# Side-chain changes in a nanobody against Arabidopsis FAD synthetase 1

The surface covered by the nanobody on chloroplastic FAD synthetase 1 (RIBF1) of Arabidopsis thaliana was formed mainly by loops and helices, with a small contribution from strands. It presented a mixture of aromatic, aliphatic, polar and charged side chains.

Target sequence: AEGLSPVAGGIVALGKFDALHIGHRELAIQAARIGTPYLLSFVGLAEVLGWKPRAPIVAKCDRKRVLSSWASYCGNIAPVEFEIEFASVRHLNPQQFVEKLSRELRVCGVVAGENYRFGYRASGDASELVRLCKDFGISAYIINSVMDKNQVSVNTEEEDSKSKERGQVSSTRVRHALAAGDVRYVTELLGRPHRVISRTRTQDLTSKRGRISLQTSSLLNLPPGNGVYKACSLIVGDKHPISCKVIVDTSNLYIETEEERFHNSDESQEFQLLGIEFG

Starting nanobody (VHH) sequence: ELQLVESGGGLVQAGGSLTVSCAASGFTFSDYAMGWSRQAPGKERELVAAITYGGSTYYADTVKGRFTISRDNAKNTLYLQMNSLKPEDTAMYYCAAKHQYWEDLSDDMEYWGQGTQVTVSG

In silico complex, binder last:
């Protein structure tokens, strides 16, 4: 190949990294123990596969902050996300994909979960990944699934035998927990408070009533379900987080704080990014 | 217009067996991983089994060894054979699908049918 790929010599974590949850973090940690950690992400899936788009769990503009926060777990090297257009790999069989990793991307190793599938029609599994990587001279490490804690029922003082059986931490669990408004559980699954990003009109940030009203259509990622959230933080630019209460309903999100005015030094811009942390 | 229609649910005694099936239409079946999710009253929906077009499978720990998922790609039909049923298996069972690409089978189903009730007594 002409010149080195951005991931050449690195250890690439393989998977779908939509939530950046603690299971995804474990893959990055393991990659960092071996070498320079990368996450291999696919883009363009909805267009290629014809599936219905849905709100991401982590806003695209917020992904780098999340990955930077993993540096302390990763030997002070934040993992870097490398994006591949899915159209370019969709039809590769398992061997062709591993060949691309070895010869085109020139990775030194890969890390994947035990249930990982790859290649056309998901025909490759974790054991085949290991075998093919050996054939092409790259290391492969299979990581056991990260299990969530048992949930305790509302009326139980002890670990409940009827609480859900231990299961894999997953994006599905994150989405269900968000829909239920269980932001404490979301924090456990993500290993961080959930942050929702809004592209907010600058004029709305100067409202004088101590309440900011946002349309849910302005959110760049998935909010928690309808409800009242009392222990939230509002982040405007690089300023210190502001304690707030957030009310989520179907069409609107209301932010109430003791501060009535949020001055941003760049008032010439029509829109600004606003961060809302739940929990 | 993706459609998933379940059938075969019913009442069965503990220790018994039951097969549920799902007729799929409105999409290219070979582009989808298929699965079965269940939801008991007051509980979250959980994925119990999934299968790729090529036949690779996933099972939740609670059903391993007792449940078998299969698909007939020529008939666009998904099956779940449930053996050694327990009262804890009582739930609404949903046929599920996601567009198959390259991912963990245990994550992110995208579409569900209306469900078929399985009730295990005794």
């Amino acid at each position: 190949a002409e010149g080195l790929s951005p991931v050449a010599g690195g250890i690439v974590a393989l998977g779908k990294f939509d939530a950046l949850h603690i299971g995804h973090r474990e893959l990055a940690i393991q990659a960092a123990r071996i070498g320079t950690p990368y996450l291999l992400s696919f883009v363009g899936l909805a267009e290629v596969l014809g599936w219905k788009p849905r709100a991401p769990i982590v806003a695209k503009c917020d992904r780098k902050r999340v990955l930077s926060s993993w540096a302390s777990y990763c030997g002070n090297i934040a993992p870097v996300e490398f994006e591949i257009e899915f159209a370019s790999v969709r039809h590769l069989n398992p061997q062709q994909f591993v060949e691309k990793l070895s010869r085109e991307l020139r990775v030194c190793g890969v890390v994947a979960g035990e249930n990982y599938r790859f290649g056309y029609r998901a025909s490759g599994d974790a054991s085949e990944l290991v075998r093919l990587c050996k054939d092409f001279g790259i290391s492969a490490y299979i990581i056991n699934s990260v299990m969530d804690k048992n949930q305790v029922s509302v009326n139980t003082e002890e670990e409940d035998s009827k609480s859900k059986e231990r299961g894999q931490v997953s994006s599905t669990r994150v989405r269900h927990a968000l829909a239920a408004g269980d932001v404490r559980y979301v924090t456990e699954l993500l290993g961080r408070p959930h942050r929702v990003i809004s592209r907010t009109r600058t004029q709305d940030l100067t409202s004088k009533r101590g309440r900011i009203s946002l349309q849910t259509s302005s959110l760049l990622n998935l909010p928690p379900g309808n409800g009242v959230y009392k222990a939230c933080s509002l982040i405007v630019g690089d300023k210190h987080p502001i304690s707030c209460k957030v009310i989520v309903d179907t069409s609107n999100l209301y932010i109430e704080t003791e501060e009535e005015r949020f001055h941003n030094s760049d008032e010439s811009q029509e829109f600004q990014l606003l961060g809302i942390e739940f929990g | 217009e993706l459609q998933l229609v379940e059938s075969g649910g019913g009442l069965v005694q503990a220790g018994g067996s039951l097969t549920v099936s799902c007729a799929a239409s409105g999409f290219t079946f070979s582009d989808y991983a298929m699965g079965w999710s269940r939801q008991a009253p007051g509980k979250e929906r959980e994925l119990v089994a999934a299968i790729t077009y090529g036949g690779s499978t996933y099972y939740a720990d609670t059903v391993k060894g007792r449940f078998t998922i299969s698909r007939d790609n020529a008939k666009n039909t998904l099956y779940l054979q449930m053996n050694s049923l327990k009262p804890e298996d009582t739930a609404m069972y949903y046929c599920a699908a996601k567009h198959q690409y390259w991912e963990d089978l245990s994550d992110d189903m995208e579409y569900w049918g209306q469900g078929t009730q399985v009730t295990v007594s005794g």

All structures and effects on binding were computed with a model, not measured. Residues were numbered sequentially along each chain, without an antibody numbering scheme. Each variant was made from, and compared with, the best design so far, called the current lead. The first lead was the starting design, which the model could not place on the target with confidence.

Variant 1. Changing Asp108 to Val, in the binder's third complementarity-determining region (CDR3), was predicted to be deleterious. A carboxylate gave way to a branched hydrocarbon, but neither design had a reliable placement, so no contact could explain the result. The starting design remained the current lead.

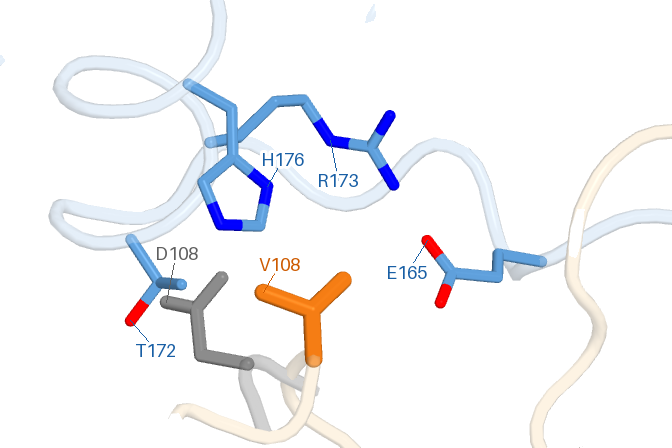
Binder Asp108 (gray) to Val (orange), with the old binder laid onto the new pose and target Glu165, Thr172, Arg173 and His176 in blue. Throughout, dashed lines are the polar contacts of just the one model drawn; some don't hold up in repeat predictions, and the text doesn't count them.

Variant 2. The change of Glu110 to Phe, also in CDR3, left the nanobody less likely to bind, by the model. Its position on the target stayed uncertain, leaving the cost of the aromatic ring unexplained, and the change was dropped.

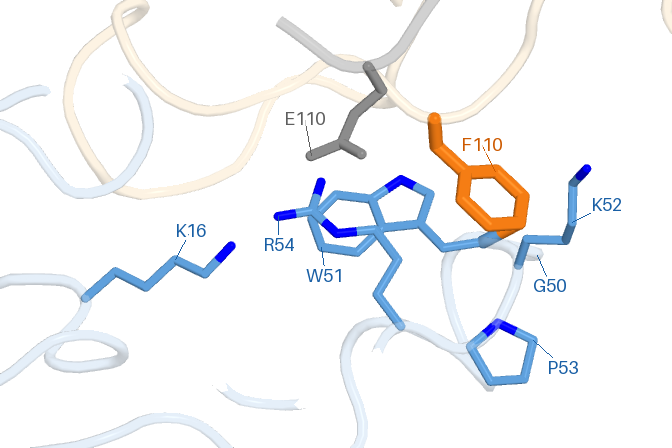
Binder Glu110 to Phe, with target Lys16, Trp51, Lys52 and Arg54.

Variant 3. When Glu110 was changed to Asp, the modelled interface improved greatly. The binder now took up a well-defined position, in which Asp110 formed a salt bridge with Arg54 in a target loop. Both acids carry the same charge, so the shorter side chain probably held its carboxylate at a more suitable distance. This variant became the current lead.

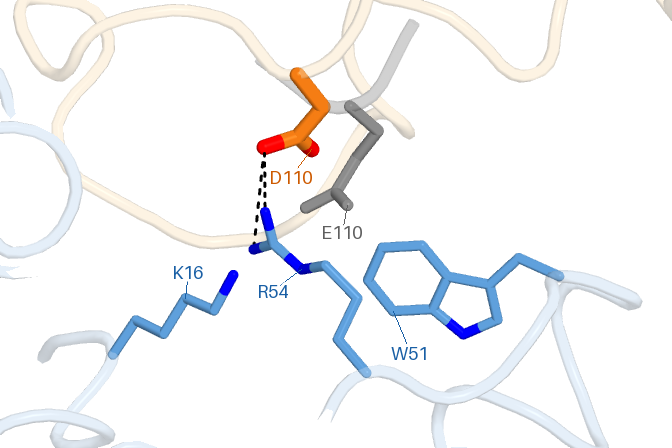
Binder Glu110 to Asp, with target Lys16, Trp51 and Arg54.

Variant 4. Changing Asp108 to His was predicted to be very harmful. The aspartate had rested against target Thr172 and hydrogen-bonded to it through the binder backbone, whereas histidine left no dependable arrangement of the complex. Either the added bulk or the lost negative charge could have been responsible. Asp108 was kept.

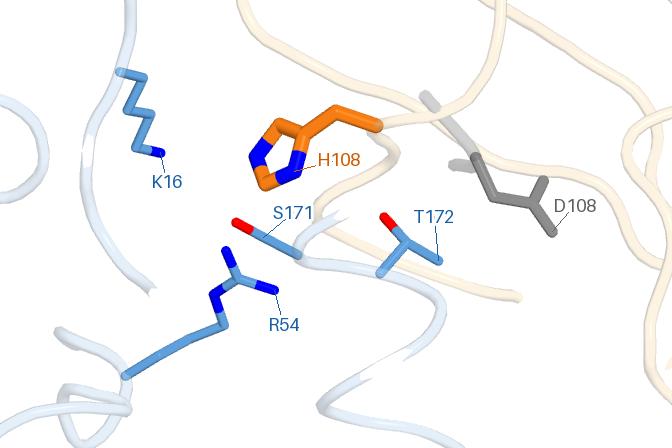
Binder Asp108 to His, with target Lys16, Arg54, Ser171 and Thr172.

Variant 5. Near the start of CDR3, His99 to Phe was predicted to be roughly neutral. Histidine had lain against target Leu49 and Trp51, and phenylalanine kept those contacts while also reaching Phe86. Other contacts appeared, including a hydrogen bond from binder Tyr101 to the backbone of target Phe42, yet they brought no clear advantage. The current lead stood.

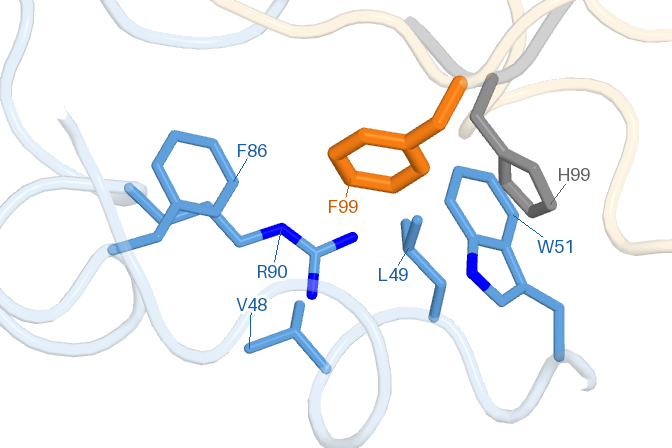
Binder His99 to Phe, with target Leu49, Trp51, Phe86 and Arg90.

Variant 6. With His99 changed to Tyr, the nanobody was more likely to bind, by the model. The new ring met target Leu49 and Trp51 as the old had, while binder Asp107 gained hydrogen bonds to target His21, His24 and Ser171. Since phenylalanine had made little difference, the tyrosine hydroxyl may have helped the loop settle more favorably. Tyr99 was carried forward.

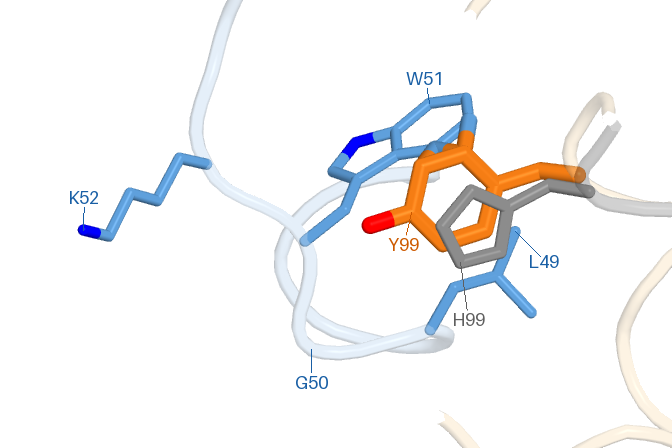
Binder His99 to Tyr, with target Leu49, Gly50, Trp51 and Lys52.

Variant 7. Asp108 to Val, made this time in the lead carrying Tyr99 and Asp110, caused the modelled interface to deteriorate sharply. Although close to the like charge of target Asp18, the aspartate had formed salt bridges with target Lys16 and Arg175 and contacted Ser171 and Thr172. Valine cannot pair with basic residues, which plausibly explained why the binder was no longer placed reliably. The change was discarded.

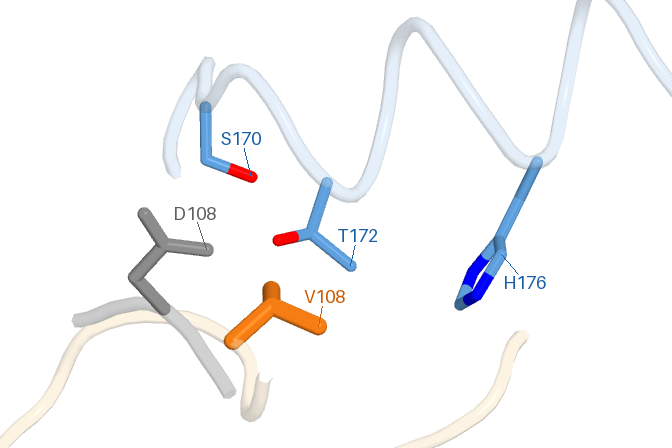
Binder Asp108 to Val, with the old binder laid onto the new pose and target Ser170, Thr172 and His176 drawn.

Variant 8. Changing Tyr99 to Lys was predicted to be strongly deleterious. Tyrosine had covered target Leu49 and Trp51, but with lysine the whole arrangement became uncertain. A flexible, charged chain presumably suited this nonpolar patch less well than any of the rings tried there. Tyr99 stayed.

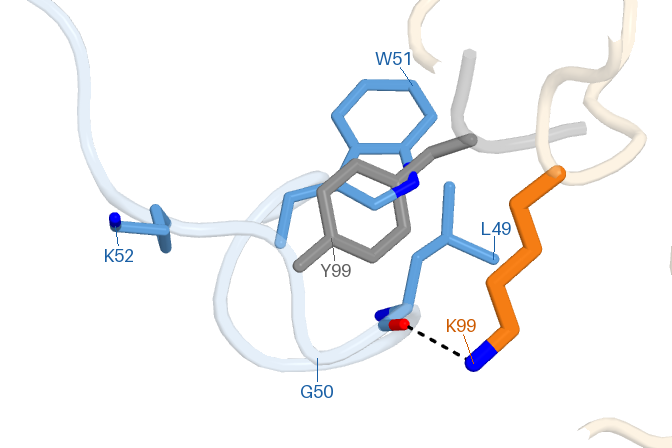
Binder Tyr99 to Lys, with target Leu49, Gly50, Trp51 and Lys52.

Variant 9. The CDR3 change of Met109 to Trp was predicted to be beneficial. The residue kept its backbone hydrogen bond to target Thr172 and added one to target Arg54, while binder Asp110 lost its own backbone bond to that arginine. Binder Asp108 gained a salt bridge with the same Arg54, and binder Asp107 a backbone hydrogen bond to target Thr172. These gains did not involve the indole, suggesting that it acted by shaping the loop. Trp109 joined the current lead.

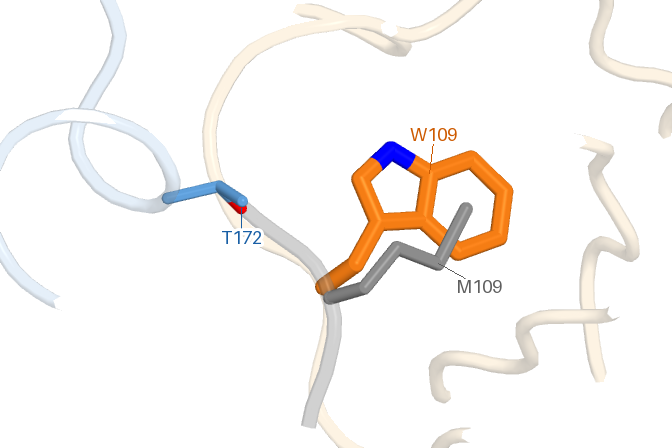
Binder Met109 to Trp, with target Thr172.

Variant 10. Changing Asp108 to Lys made the nanobody far less likely to bind, by the model. The aspartate had by now been paired with target Lys16, Arg54 and Arg175, and the lysine variant gave no trustworthy complex. Repulsion may have contributed, although the results with valine and histidine suggested that losing the carboxylate was damaging in itself. The current lead was retained.

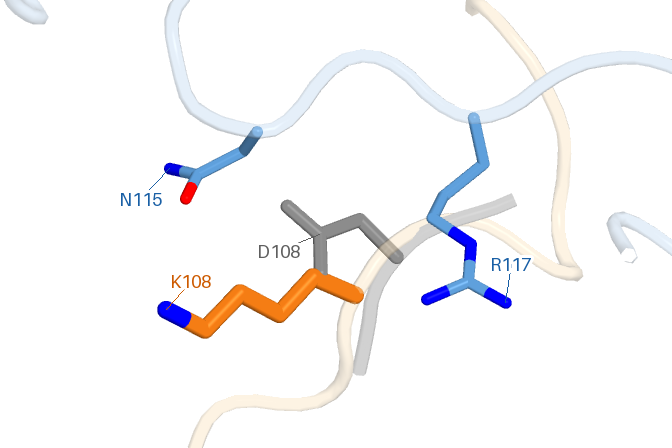
Binder Asp108 to Lys, with the old binder laid onto the new pose and target Asn115 and Arg117 drawn.

Variant 11. Gln100 to Ser, in CDR3, was predicted to be harmless but of no clear help. Glutamine had touched Arg121 and Ala122 in a target loop, and the smaller serine reached only Arg121. Gains elsewhere, such as a salt bridge between binder Asp31 and target Arg121, may have offset losses such as the contacts of binder Trp102 with target Phe97 and Gly119. Serine was not adopted.

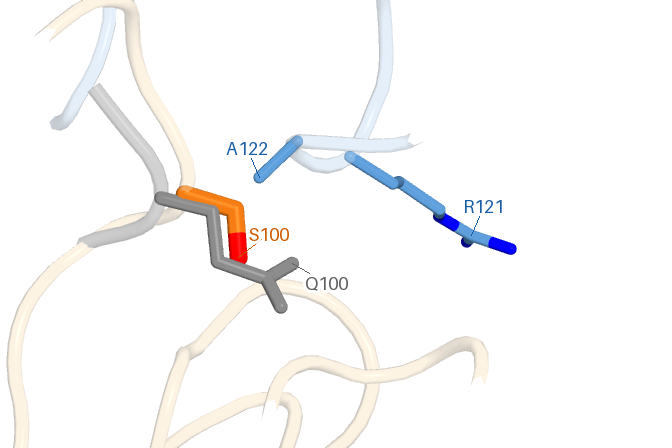
Binder Gln100 to Ser, with target Arg121 and Ala122.

Variant 12. On changing Gln100 to Trp, the modelled interface improved. The residue gave up target Ala122, kept Arg121 and spread across Phe86, Arg90 and Tyr120, although binder Tyr99 lost contact with target Phe86. A broad indole can lie against both aromatic rings and arginine side chains, and it probably covered surface that glutamine and serine could not. This variant became the current lead.

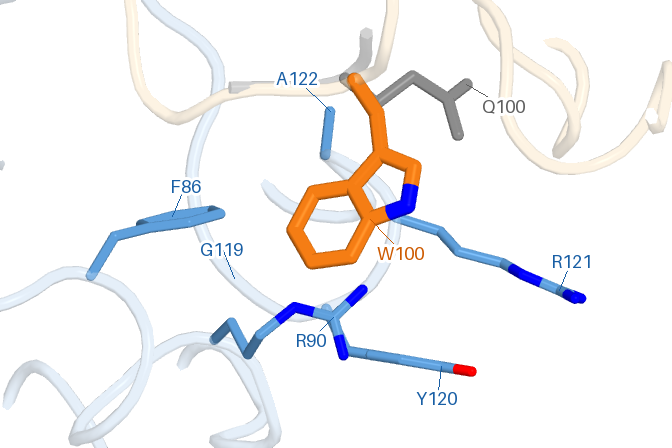
Binder Gln100 to Trp, with target Phe86, Arg90, Tyr120 and Arg121.

Variant 13. Changing Asp107 to Asn, in CDR3, was predicted to be highly deleterious. Aspartate had hydrogen-bonded to target His21, His24 and Ser171, with further backbone bonds to Ser171 and Thr172. Asparagine kept bonds only to Ser171, and distant contacts were lost too, including those of binder Glu44 with target Arg173 and Tyr185. The side chains are nearly equal in size, so the site appeared to depend on the charge and hydrogen-bond acceptors of a carboxylate. Asp107 was kept.

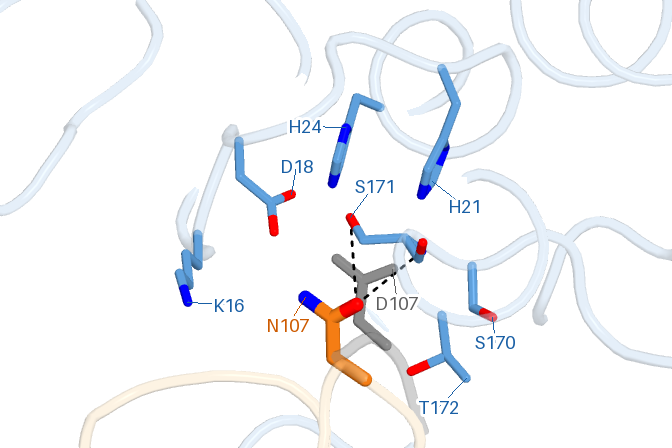
Binder Asp107 to Asn, with target His21, His24, Ser171 and Thr172.

Variant 14. At the end of CDR3, Tyr111 to Met was predicted to be about neutral. Tyrosine had only grazed target Trp51, and methionine made no consistent contact, as might be expected of a peripheral position. Other contacts shifted with little net effect: binder Asp110 lost its salt bridge with target Arg54, while binder Lys43 gained one with target Glu165. The current lead was unchanged.

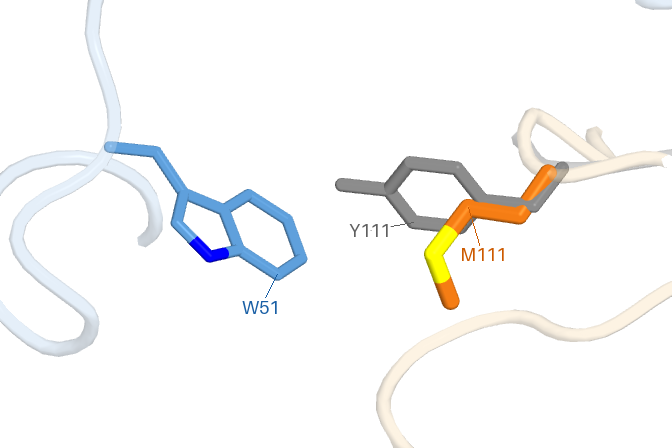
Binder Tyr111 to Met, with target Trp51.

The best design overall was variant 12, which combined His99 to Tyr, Gln100 to Trp, Met109 to Trp and Glu110 to Asp. Its interface was predicted with confidence, and by the model it was far more likely to bind than the starting design.

Final nanobody sequence: ELQLVESGGGLVQAGGSLTVSCAASGFTFSDYAMGWSRQAPGKERELVAAITYGGSTYYADTVKGRFTISRDNAKNTLYLQMNSLKPEDTAMYYCAAKYWYWEDLSDDWDYWGQGTQVTVSG

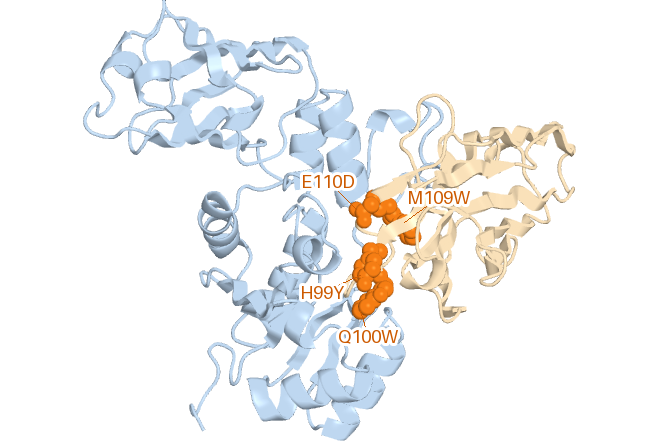
The whole final complex, with the target in pale blue, the binder in pale orange and the side chains that differ from the start as orange spheres.

Taken together, the predictions favored a CDR3 with an aromatic stretch followed by an acidic one. Tyrosine was preferred at binder position 99, where in the final complex it lay against target Leu45, Leu49 and Trp51 and hydrogen-bonded to Arg90. Tryptophan was preferred at position 100. Binder Tyr101 and Trp102, which were never varied, extended this aromatic surface over target Phe42 and Phe86. The other binding loops and the framework supplied surrounding contacts, such as that of binder Asp31 with target Arg121.

In the acidic stretch, the predictions favored aspartate at binder position 107 for target His21, His24 and Ser171, at 108 for target Lys16, Arg54 and Arg175, and at 110 for target Arg54. Tryptophan was favored at 109, apparently as support for the loop, while 111 tolerated methionine. The changes to avoid, by the model, were lysine at 99, glutamate or phenylalanine at 110, and removal of the carboxylate at 107 or 108, even by a change as small as Asp107 to Asn.